# Tuning a nanobody against an ArsR-type helix-turn-helix protein

The surface this nanobody covers is mostly helical: a stretch near the target's N-terminus and the end of a later helix, where small hydrophobic side chains lie between charged ones. The target is an HTH arsR-type domain-containing protein. All structures and binding effects described here are computed, and none has been measured.

Target sequence: MNAMDVALICKALGDANRLEIVQMLSDGEKCGCKLLERFEITQPTLSHHMKILVGCGLVNDRKEGKWHHYSLNCETLMNYKHFIESLTCLGCGDGDCCK

Starting nanobody: QVQLVESGGGLVQAGGSLRLSCAASGRTSDIAAMGWFRQAPGKEREIVGAIMSVDSKTYYADSVRGRVTISRDYAQNTVYLQMNSLKPEDTAVYYCAAIDLDRGLSGWEEDDFAYWGQGTQVTVSS

In silico complex, binder last:
């Protein structure tokens, strides 16, 4: 996963509702109706958020008739976290400014 | 703000192969996915397949499954459609299209795609 991929994911996570949706999906697949119960937003607004999360690769959308079931893409999430974890300020001793 | 330019169309015999290219330029860092549509004379435009930016996950329509491969060159912002075992019914104008992250993705619907190329003609003779 490169910096361009990570930047796309960061843009998708740049919204408080989308961050909370990702948190809600951490314990398993949920239908759109269950996600709506958590938020004071409209169905079109939730649908918009889910399209963004699916578009960046973090969320899988499983359609069952007219129902949408959302789950996290664990491989994408793991790769994203690994890239973010590589961002460090351990090199502040030799002229670096992290202190 | 994204421009898409297709190339590689032309005339090919049935059973033959053809590779289409789509070069993206402009604000390409916000592209969530790129794909290919086609429209045969007198028919509705239909998806052929697509590829996601982040995980390279691909989608193929049932009508072409097993006969096409979508790949990409990240350095050149280019997506390819390799078509094999071509049939006369594959004759169509082929369009490159792209999904902007701000619009997002819901099941590879035509409405998900924000940017479109001008199209390239593919003709398969019997």
């Amino acid at each position: 996963m490169n910096a361009m991929d990570v930047a796309l994911i960061c843009k998708a996570l740049g919204d408080a509702n989308r961050l909370e949706i990702v948190q809600m999906l951490s314990d398993g697949e949920k239908c759109g109706c269950k996600l709506l119960e958590r938020f004071e937003i409209t169905q079109p607004t939730l649908s918009h958020h889910m399209k963004i999360l699916v578009g960046c690769g973090l969320v899988n959308d499983r359609k069952e008739g007219k129902w949408h079931h959302y789950s996290l893409n664990c491989e994408t999430l793991m790769n994203y976290k690994h890239f973010i974890e590589s961002l460090t300020c351990l090199g502040c001793g030799d002229g670096d400014c992290c202190k | 703000q994204v421009q898409l330019v297709e190339s590689g169309g032309g005339l090919v015999q049935a059973g033959g192969s053809l590779r289409l290219s789509c070069a993206a330029s402009g604000r390409t860092s916000d592209i969530a996915a790129m794909g290919w549509f086609r429209q045969a004379p007198g028919k509705e435009r239909e998806i052929v397949g697509a590829i996601m930016s982040v995980d390279s996950k691909t989608y193929y329509a049932d009508s072409v499954r097993g006969r096409v491969t979508i790949s990409r060159d990240y350095a050149q912002n280019t997506v390819y459609l390799q078509m094999n075992s071509l049939k006369p019914e594959d004759t169509a104008v082929y369009y490159c299209a792209a999904i902007d992250l701000d619009r997002g993705l819901s099941g590879w619907e035509e409405d998900d795609f924000a940017y479109w190329g001008q199209g390239t003609q593919v003709t398969v003779s019997s």

Numbering runs sequentially along each chain, with no antibody scheme. At the start, binder Asp30 in CDR1 forms a salt bridge with target Lys11, while Ala32 and CDR2's Met52 rest against target Gly55. Binder Val54 contacts the target's Asp5, Leu8, Ile9 and Cys56. In CDR3, Leu101 sits among target Leu8, Lys11, Ala12, Ile52 and Cys56, and Leu105 and Ser106 meet target Lys51.

Mutations are always in the binder. Each trial is built on and compared with the parent sequence, meaning the best design so far.

## 1. Ser106Gly

The interaction between the target and the Ser106Gly variant is predicted to benefit. Ser106 in CDR3 lies against target Lys51, whereas glycine hardly reaches it. The contacts don't explain the gain, though glycine may let the loop settle more comfortably. Gly106 joins the parent sequence.

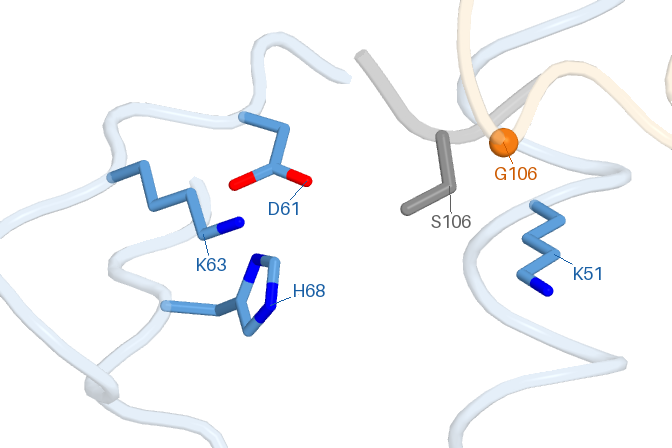
Ser106Gly near target Lys51 and Lys63, with the old side chain in gray, the new one in orange and target residues in blue. Throughout, dashed lines are the polar contacts of just the one model drawn; the text goes by what most predictions agree on, which may be fewer bonds.

## 2. Ala32Ile and Ser53Arg

Our model suggests that Ala32Ile with Ser53Arg enhances recognition of the target. Ile32 in CDR1 keeps alanine's contact with target Gly55 and adds Leu8. In CDR2, Ser53 only grazes the target, but arginine forms a salt bridge with Asp5, hydrogen-bonds to the Met4 backbone and lies against Leu8.

These gains apparently outweigh binder Val54 losing target Leu8 and Ile9. Either mutation could be responsible, and both are kept.

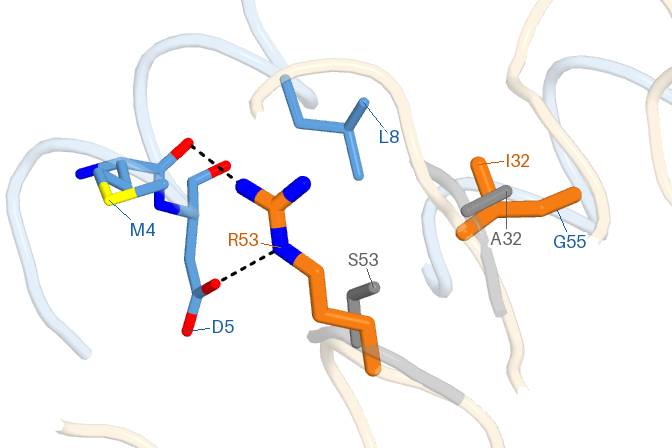
Ala32Ile and Ser53Arg beside target Met4, Asp5, Leu8 and Gly55.

## 3. Leu101Ile and Leu105Gly

Leu101Ile with Leu105Gly is predicted to destabilize the complex greatly. Ile101 in CDR3 still touches target Leu8, Lys11 and Ile52. Gly105 retains the backbone-to-backbone hydrogen bond with target Lys51 but gives up leucine's contact with target Val54. That lost hydrophobic cover is a plausible cost, although isoleucine's different branching may also matter. Both leucines stay.

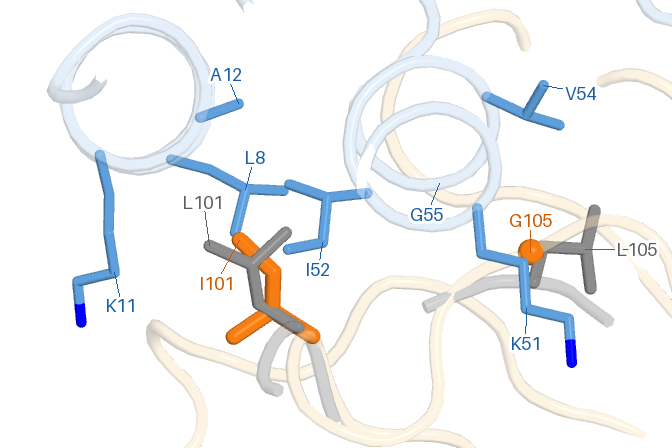
Leu101Ile and Leu105Gly with target Leu8, Lys11, Lys51, Ile52 and Val54.

## 4. Ser29Glu and Ile32Ser

The modelled interaction between the target and the Ser29Glu/Ile32Ser variant suffers. Position 29 in CDR1 only skims the target with either side chain. Ser32 still meets target Gly55 but no longer reaches Leu8. This would fit a preference for a larger hydrophobic residue at 32, without isolating it. Neither mutation is kept.

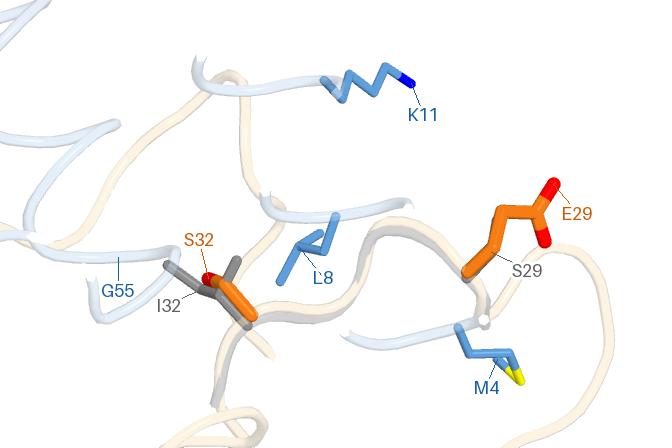
Ser29Glu and Ile32Ser near target Met4, Leu8, Lys11 and Gly55.

## 5. Ser29Ala and Gly104Asn

Our model suggests that Ser29Ala with Gly104Asn severely hinders recognition. Ala29 remains peripheral. In CDR3, Gly104 scarcely touches the target, while asparagine hydrogen-bonds to the Lys51 backbone.

Next door, however, binder Leu105 trades its backbone-to-backbone bond with Lys51 for a different hydrogen bond to that residue and loses target Val54. The added side chain may be displacing the loop. The parent sequence stands.

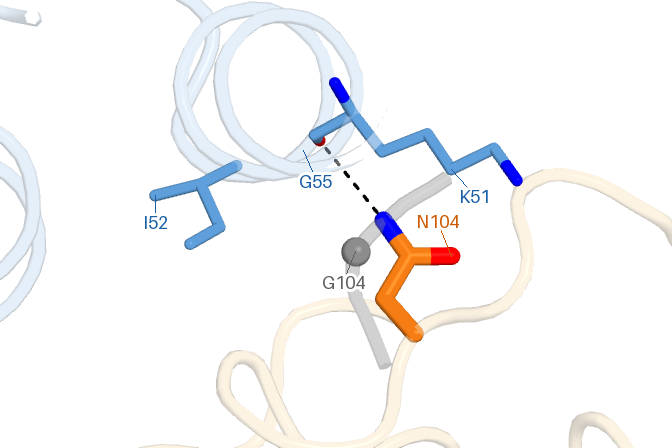
Gly104Asn beside target Lys51, Ile52 and Gly55.

## 6. Leu101Pro

Leu101Pro is expected to destabilize the complex greatly. Leucine reaches from CDR3 to target Leu8, Lys11 and Ile52, but proline keeps only Leu8. The salt bridge from binder Asp30 to Lys11 also disappears. A short ring that constrains the backbone probably cannot fill the space between the target's helices as leucine does. Leu101 stays.

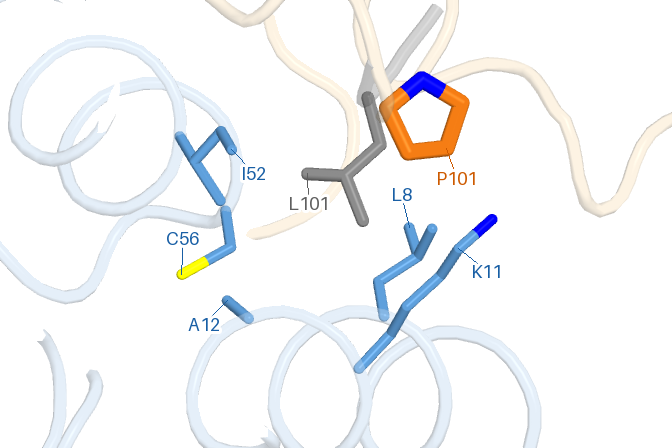
Leu101Pro among target Leu8, Lys11, Ala12, Ile52 and Cys56.

## 7. Arg53Met and Val54Trp

The predicted interaction between the target and the Arg53Met/Val54Trp variant suffers badly. Methionine has no lasting contact, forfeiting arginine's links to target Met4, Asp5 and Leu8. Trp54 lies on target Gly57 instead of valine's partners, Asp5 and Cys56.

Further along CDR2, binder Asp55 and Lys57 lose their hydrogen bonds to target Asn73 and Asn60. Lost charge pairing and excess bulk could both contribute. The pair is dropped.

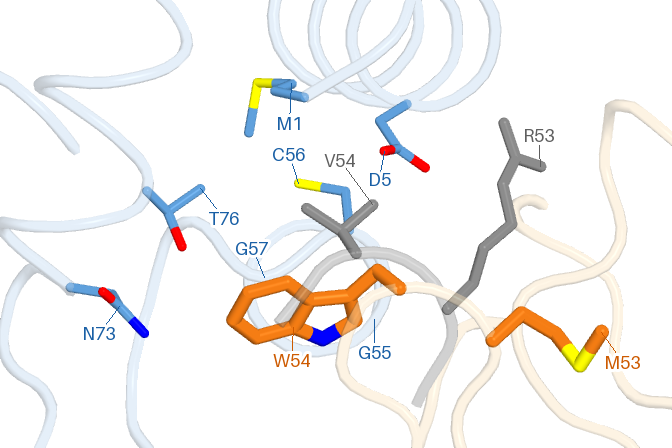
Arg53Met and Val54Trp near target Asp5, Cys56, Gly57 and Asn73.

## 8. Asp30Thr and Gly104Ile

Our model suggests that Asp30Thr with Gly104Ile strongly hinders recognition. Thr30 touches target Lys11 but cannot form aspartate's salt bridge, although binder Asp102 picks one up. Ile104 rests on target Lys51, and binder Leu105 again loses its backbone-to-backbone bond and its contact with target Val54. A polar and a hydrophobic replacement at 104 have now accompanied the same disturbance. Neither mutation is retained.

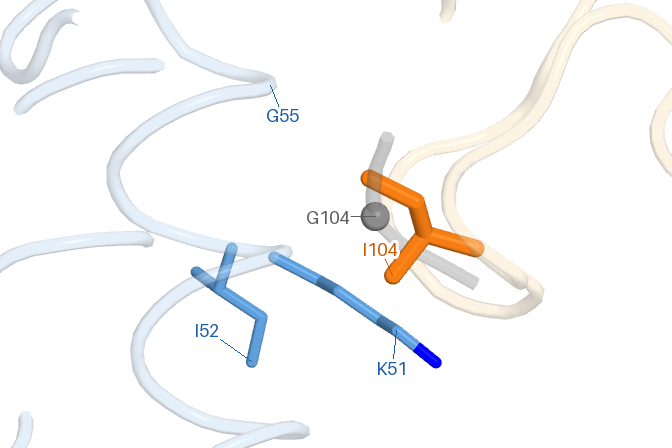
Gly104Ile beside target Lys51, Ile52 and Gly55.

## 9. Asp30Phe and Lys57Tyr

Asp30Phe with Lys57Tyr is predicted to destabilize the complex greatly. Aromatic rings replace CDR1's salt bridge partner for target Lys11 and CDR2's hydrogen bond donor to target Asn60. The variant cannot be placed reliably on the target, so its contacts offer no explanation. The parent sequence is unchanged.

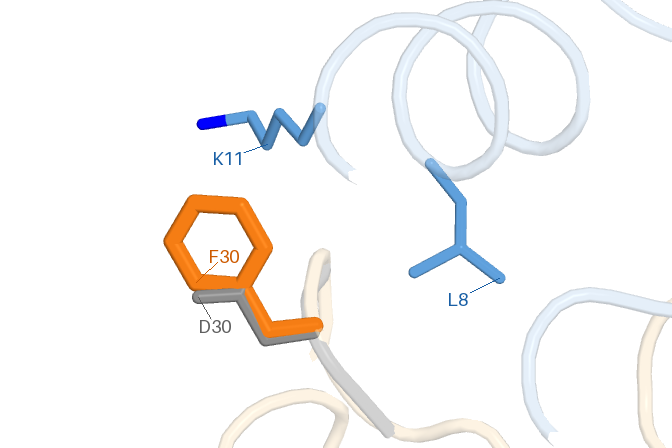
Asp30Phe near target Leu8 and Lys11.

## 10. Met52Gln and Asp55Thr

The interaction between the target and the Met52Gln/Asp55Thr variant is predicted to benefit. Met52 in CDR2 simply leans on target Gly55, whereas glutamine hydrogen-bonds to the backbone of target Val54 and Gly55. An amide plausibly suits this spot because helix ends often expose unpaired backbone groups.

Thr55 exchanges aspartate's hydrogen bond to target Asn73 for contact with Gly57. The two contributions can't be separated, and both mutations enter the parent sequence.

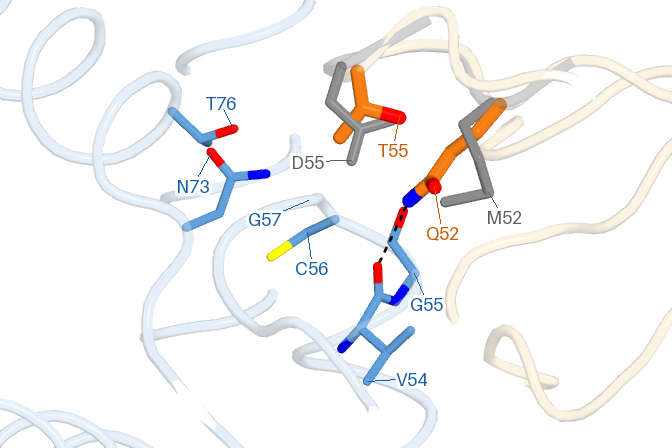
Met52Gln and Asp55Thr with target Val54, Gly55, Gly57 and Asn73.

## 11. Gln52Trp and Gly104Tyr

Our model suggests that Gln52Trp with Gly104Tyr hinders recognition. Tryptophan covers target Gly55 but loses glutamine's backbone hydrogen bonds. Tyr104 meets target Lys51, while binder Leu105 once more loses its original backbone bond and target Val54. A new salt bridge from binder Asp102 to target Lys11 apparently fails to compensate. Both mutations are discarded.

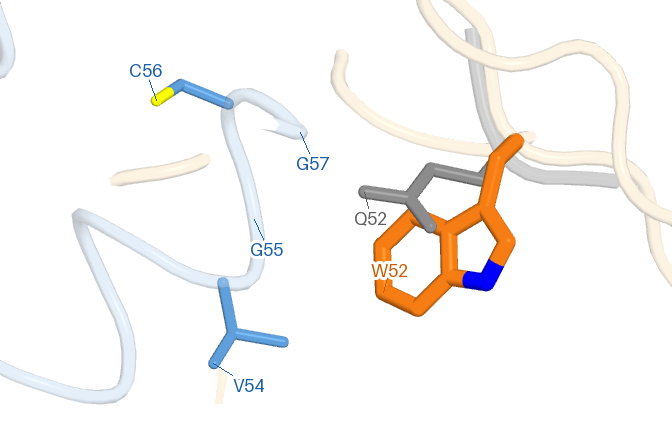
Gln52Trp beside target Val54, Gly55, Cys56 and Gly57.

## 12. Gln52Tyr and Gly106Glu

Gln52Tyr with Gly106Glu is expected to destabilize the complex greatly. Glu106 gains a salt bridge with target Lys51, which glycine hardly touches. Tyr52, though, loses glutamine's hydrogen bonds and only brushes target Val54, and binder Thr55 and Lys57 lose target Gly57 and Asn60. An exposed salt bridge may be poor payment for loosening CDR2, or position 106 may simply prefer glycine. Neither is kept.

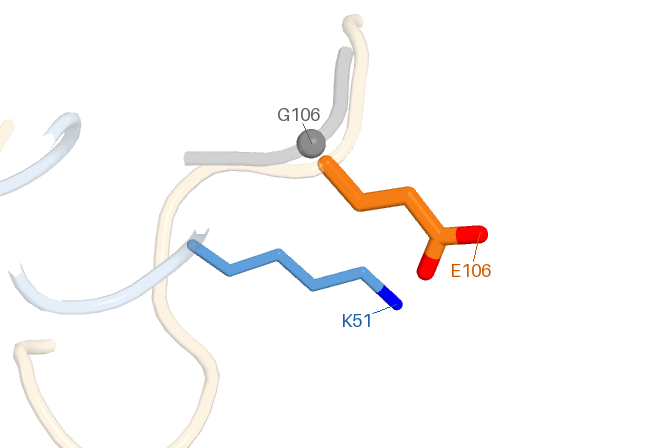
Gly106Glu next to target Lys51.

## 13. Ile31Thr

The predicted interaction between the target and the Ile31Thr variant is essentially unaffected. Both side chains at this CDR1 position make only glancing contact with target Leu8, which probably explains the tolerance. The parent sequence keeps Ile31.

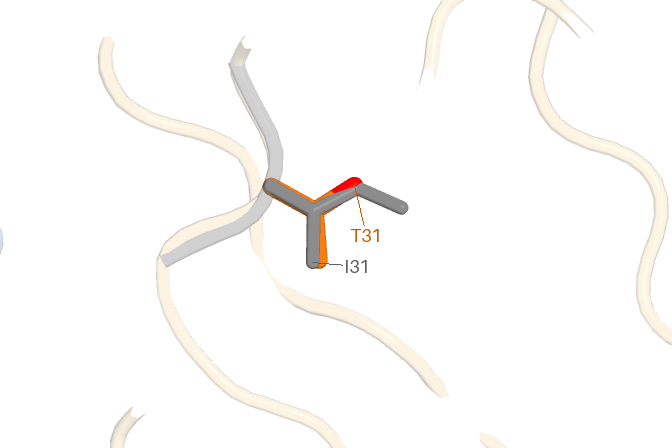
Ile31Thr, with no target residue close enough to be drawn.

## 14. Thr55Lys

Our model suggests that Thr55Lys hinders recognition. Lysine preserves threonine's contact with target Gly57 and hydrogen-bonds to Asn60, but binder Lys57 loses its own bond to that residue. The bond merely changes hands, so the contacts don't clearly explain the decline. Placing two lysines close together in CDR2 may carry a cost. Thr55 stays.

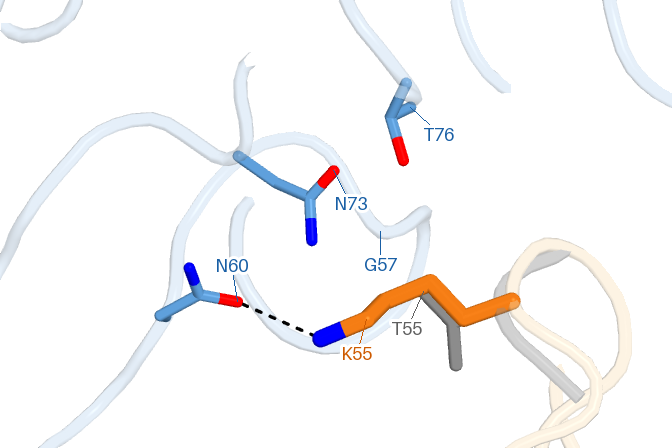
Thr55Lys near target Gly57, Asn60, Asn73 and Thr76.

## 15. Asp30Gly and Ile31Asp

Asp30Gly with Ile31Asp is predicted to destabilize the complex. Glycine gives up both the packing and the salt bridge with target Lys11. Asp31, like isoleucine, only skims target Leu8, so moving the charge one position along does not restore the pairing. Binder Arg53 also loses its bond to target Met4, and Leu101 loses target Ala12. The pair is not carried forward.

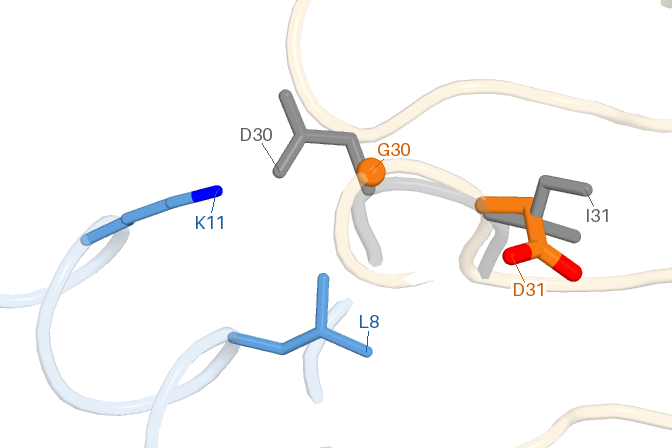
Asp30Gly and Ile31Asp near target Leu8 and Lys11.

## 16. Gly104Tyr and Leu105Trp

The modelled interaction between the target and the Gly104Tyr/Leu105Trp variant suffers badly. Tyr104 lies against target Lys51, and Trp105 spreads over target Val54 and Gly55. However, leucine's backbone hydrogen bond to Lys51 is gone, as is binder Leu101's contact with target Ala12. Two large rings probably crowd this part of CDR3. The parent sequence stands.

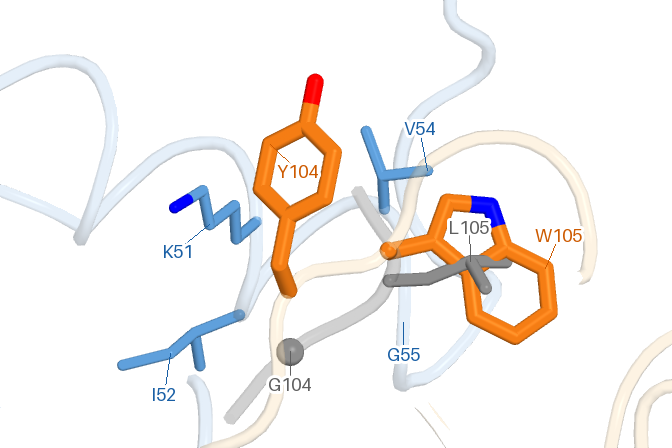
Gly104Tyr and Leu105Trp with target Lys51, Ile52, Val54 and Gly55.

## 17. Lys57Glu

Our model suggests that Lys57Glu leaves recognition about the same. Lysine's hydrogen bond from CDR2 to target Asn60 disappears, and glutamate only grazes Asn60 and Asn73. Since even charge reversal is tolerated, that bond probably contributes little. Lys57 is retained.

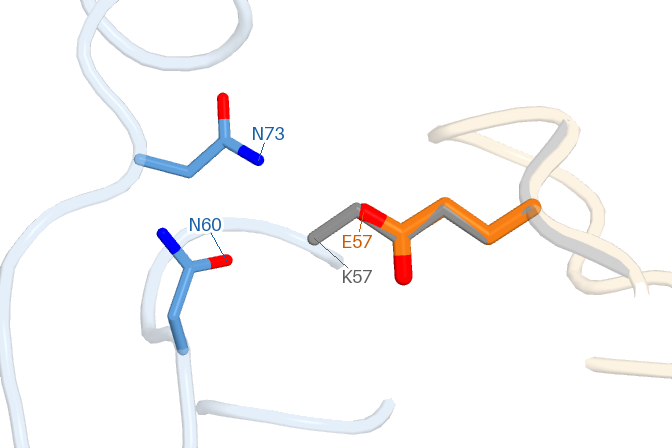
Lys57Glu near target Asn60 and Asn73.

## The resulting design

The best design comes from trial 10 and carries Ala32Ile, Met52Gln, Ser53Arg, Asp55Thr and Ser106Gly. It is predicted to bind far better than the starting nanobody, with a confidently modelled interface.

Final sequence: QVQLVESGGGLVQAGGSLRLSCAASGRTSDIIAMGWFRQAPGKEREIVGAIQRVTSKTYYADSVRGRVTISRDYAQNTVYLQMNSLKPEDTAVYYCAAIDLDRGLGGWEEDDFAYWGQGTQVTVSS

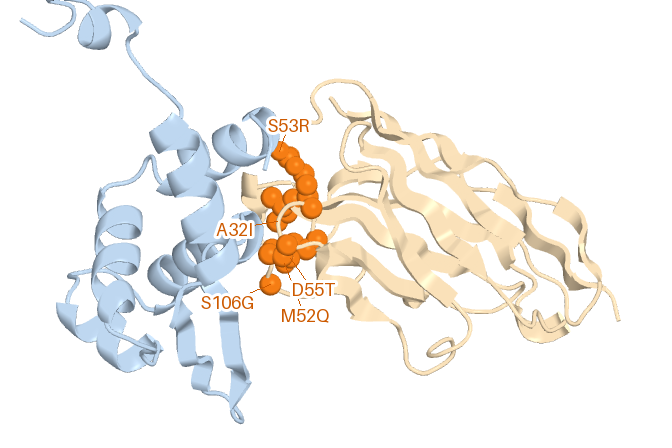
The final complex, with the target in pale blue, the binder in pale orange and side chains that differ from the start as orange spheres.

## What this target wants from a binder

The predictions favor an aliphatic center: binder Leu101 against target Leu8, Lys11, Ala12 and Ile52, with Ile32 covering target Leu8 and Gly55. Binder Val54 meets target Asp5 and Cys56, and Leu105 covers target Val54 while bonding to the Lys51 backbone.

Around that center, they favor matched polar groups: binder Asp30 for target Lys11, Arg53 for target Asp5 and the Met4 backbone, and Gln52 for the backbone of target Val54 and Gly55. Compact residues suit the remaining close positions, with threonine at binder 55 and glycine at 104 and 106. Binder positions 31 and 57 each tolerate a change with little predicted effect.

The predictions disfavor proline at 101 and lysine at 55. They also argue against removing Asp30, adding a side chain at 104, or placing aromatic rings at 52, 54 or 105, though that evidence comes from paired mutations and is less certain. A new contact is worth judging by what its neighbors lose.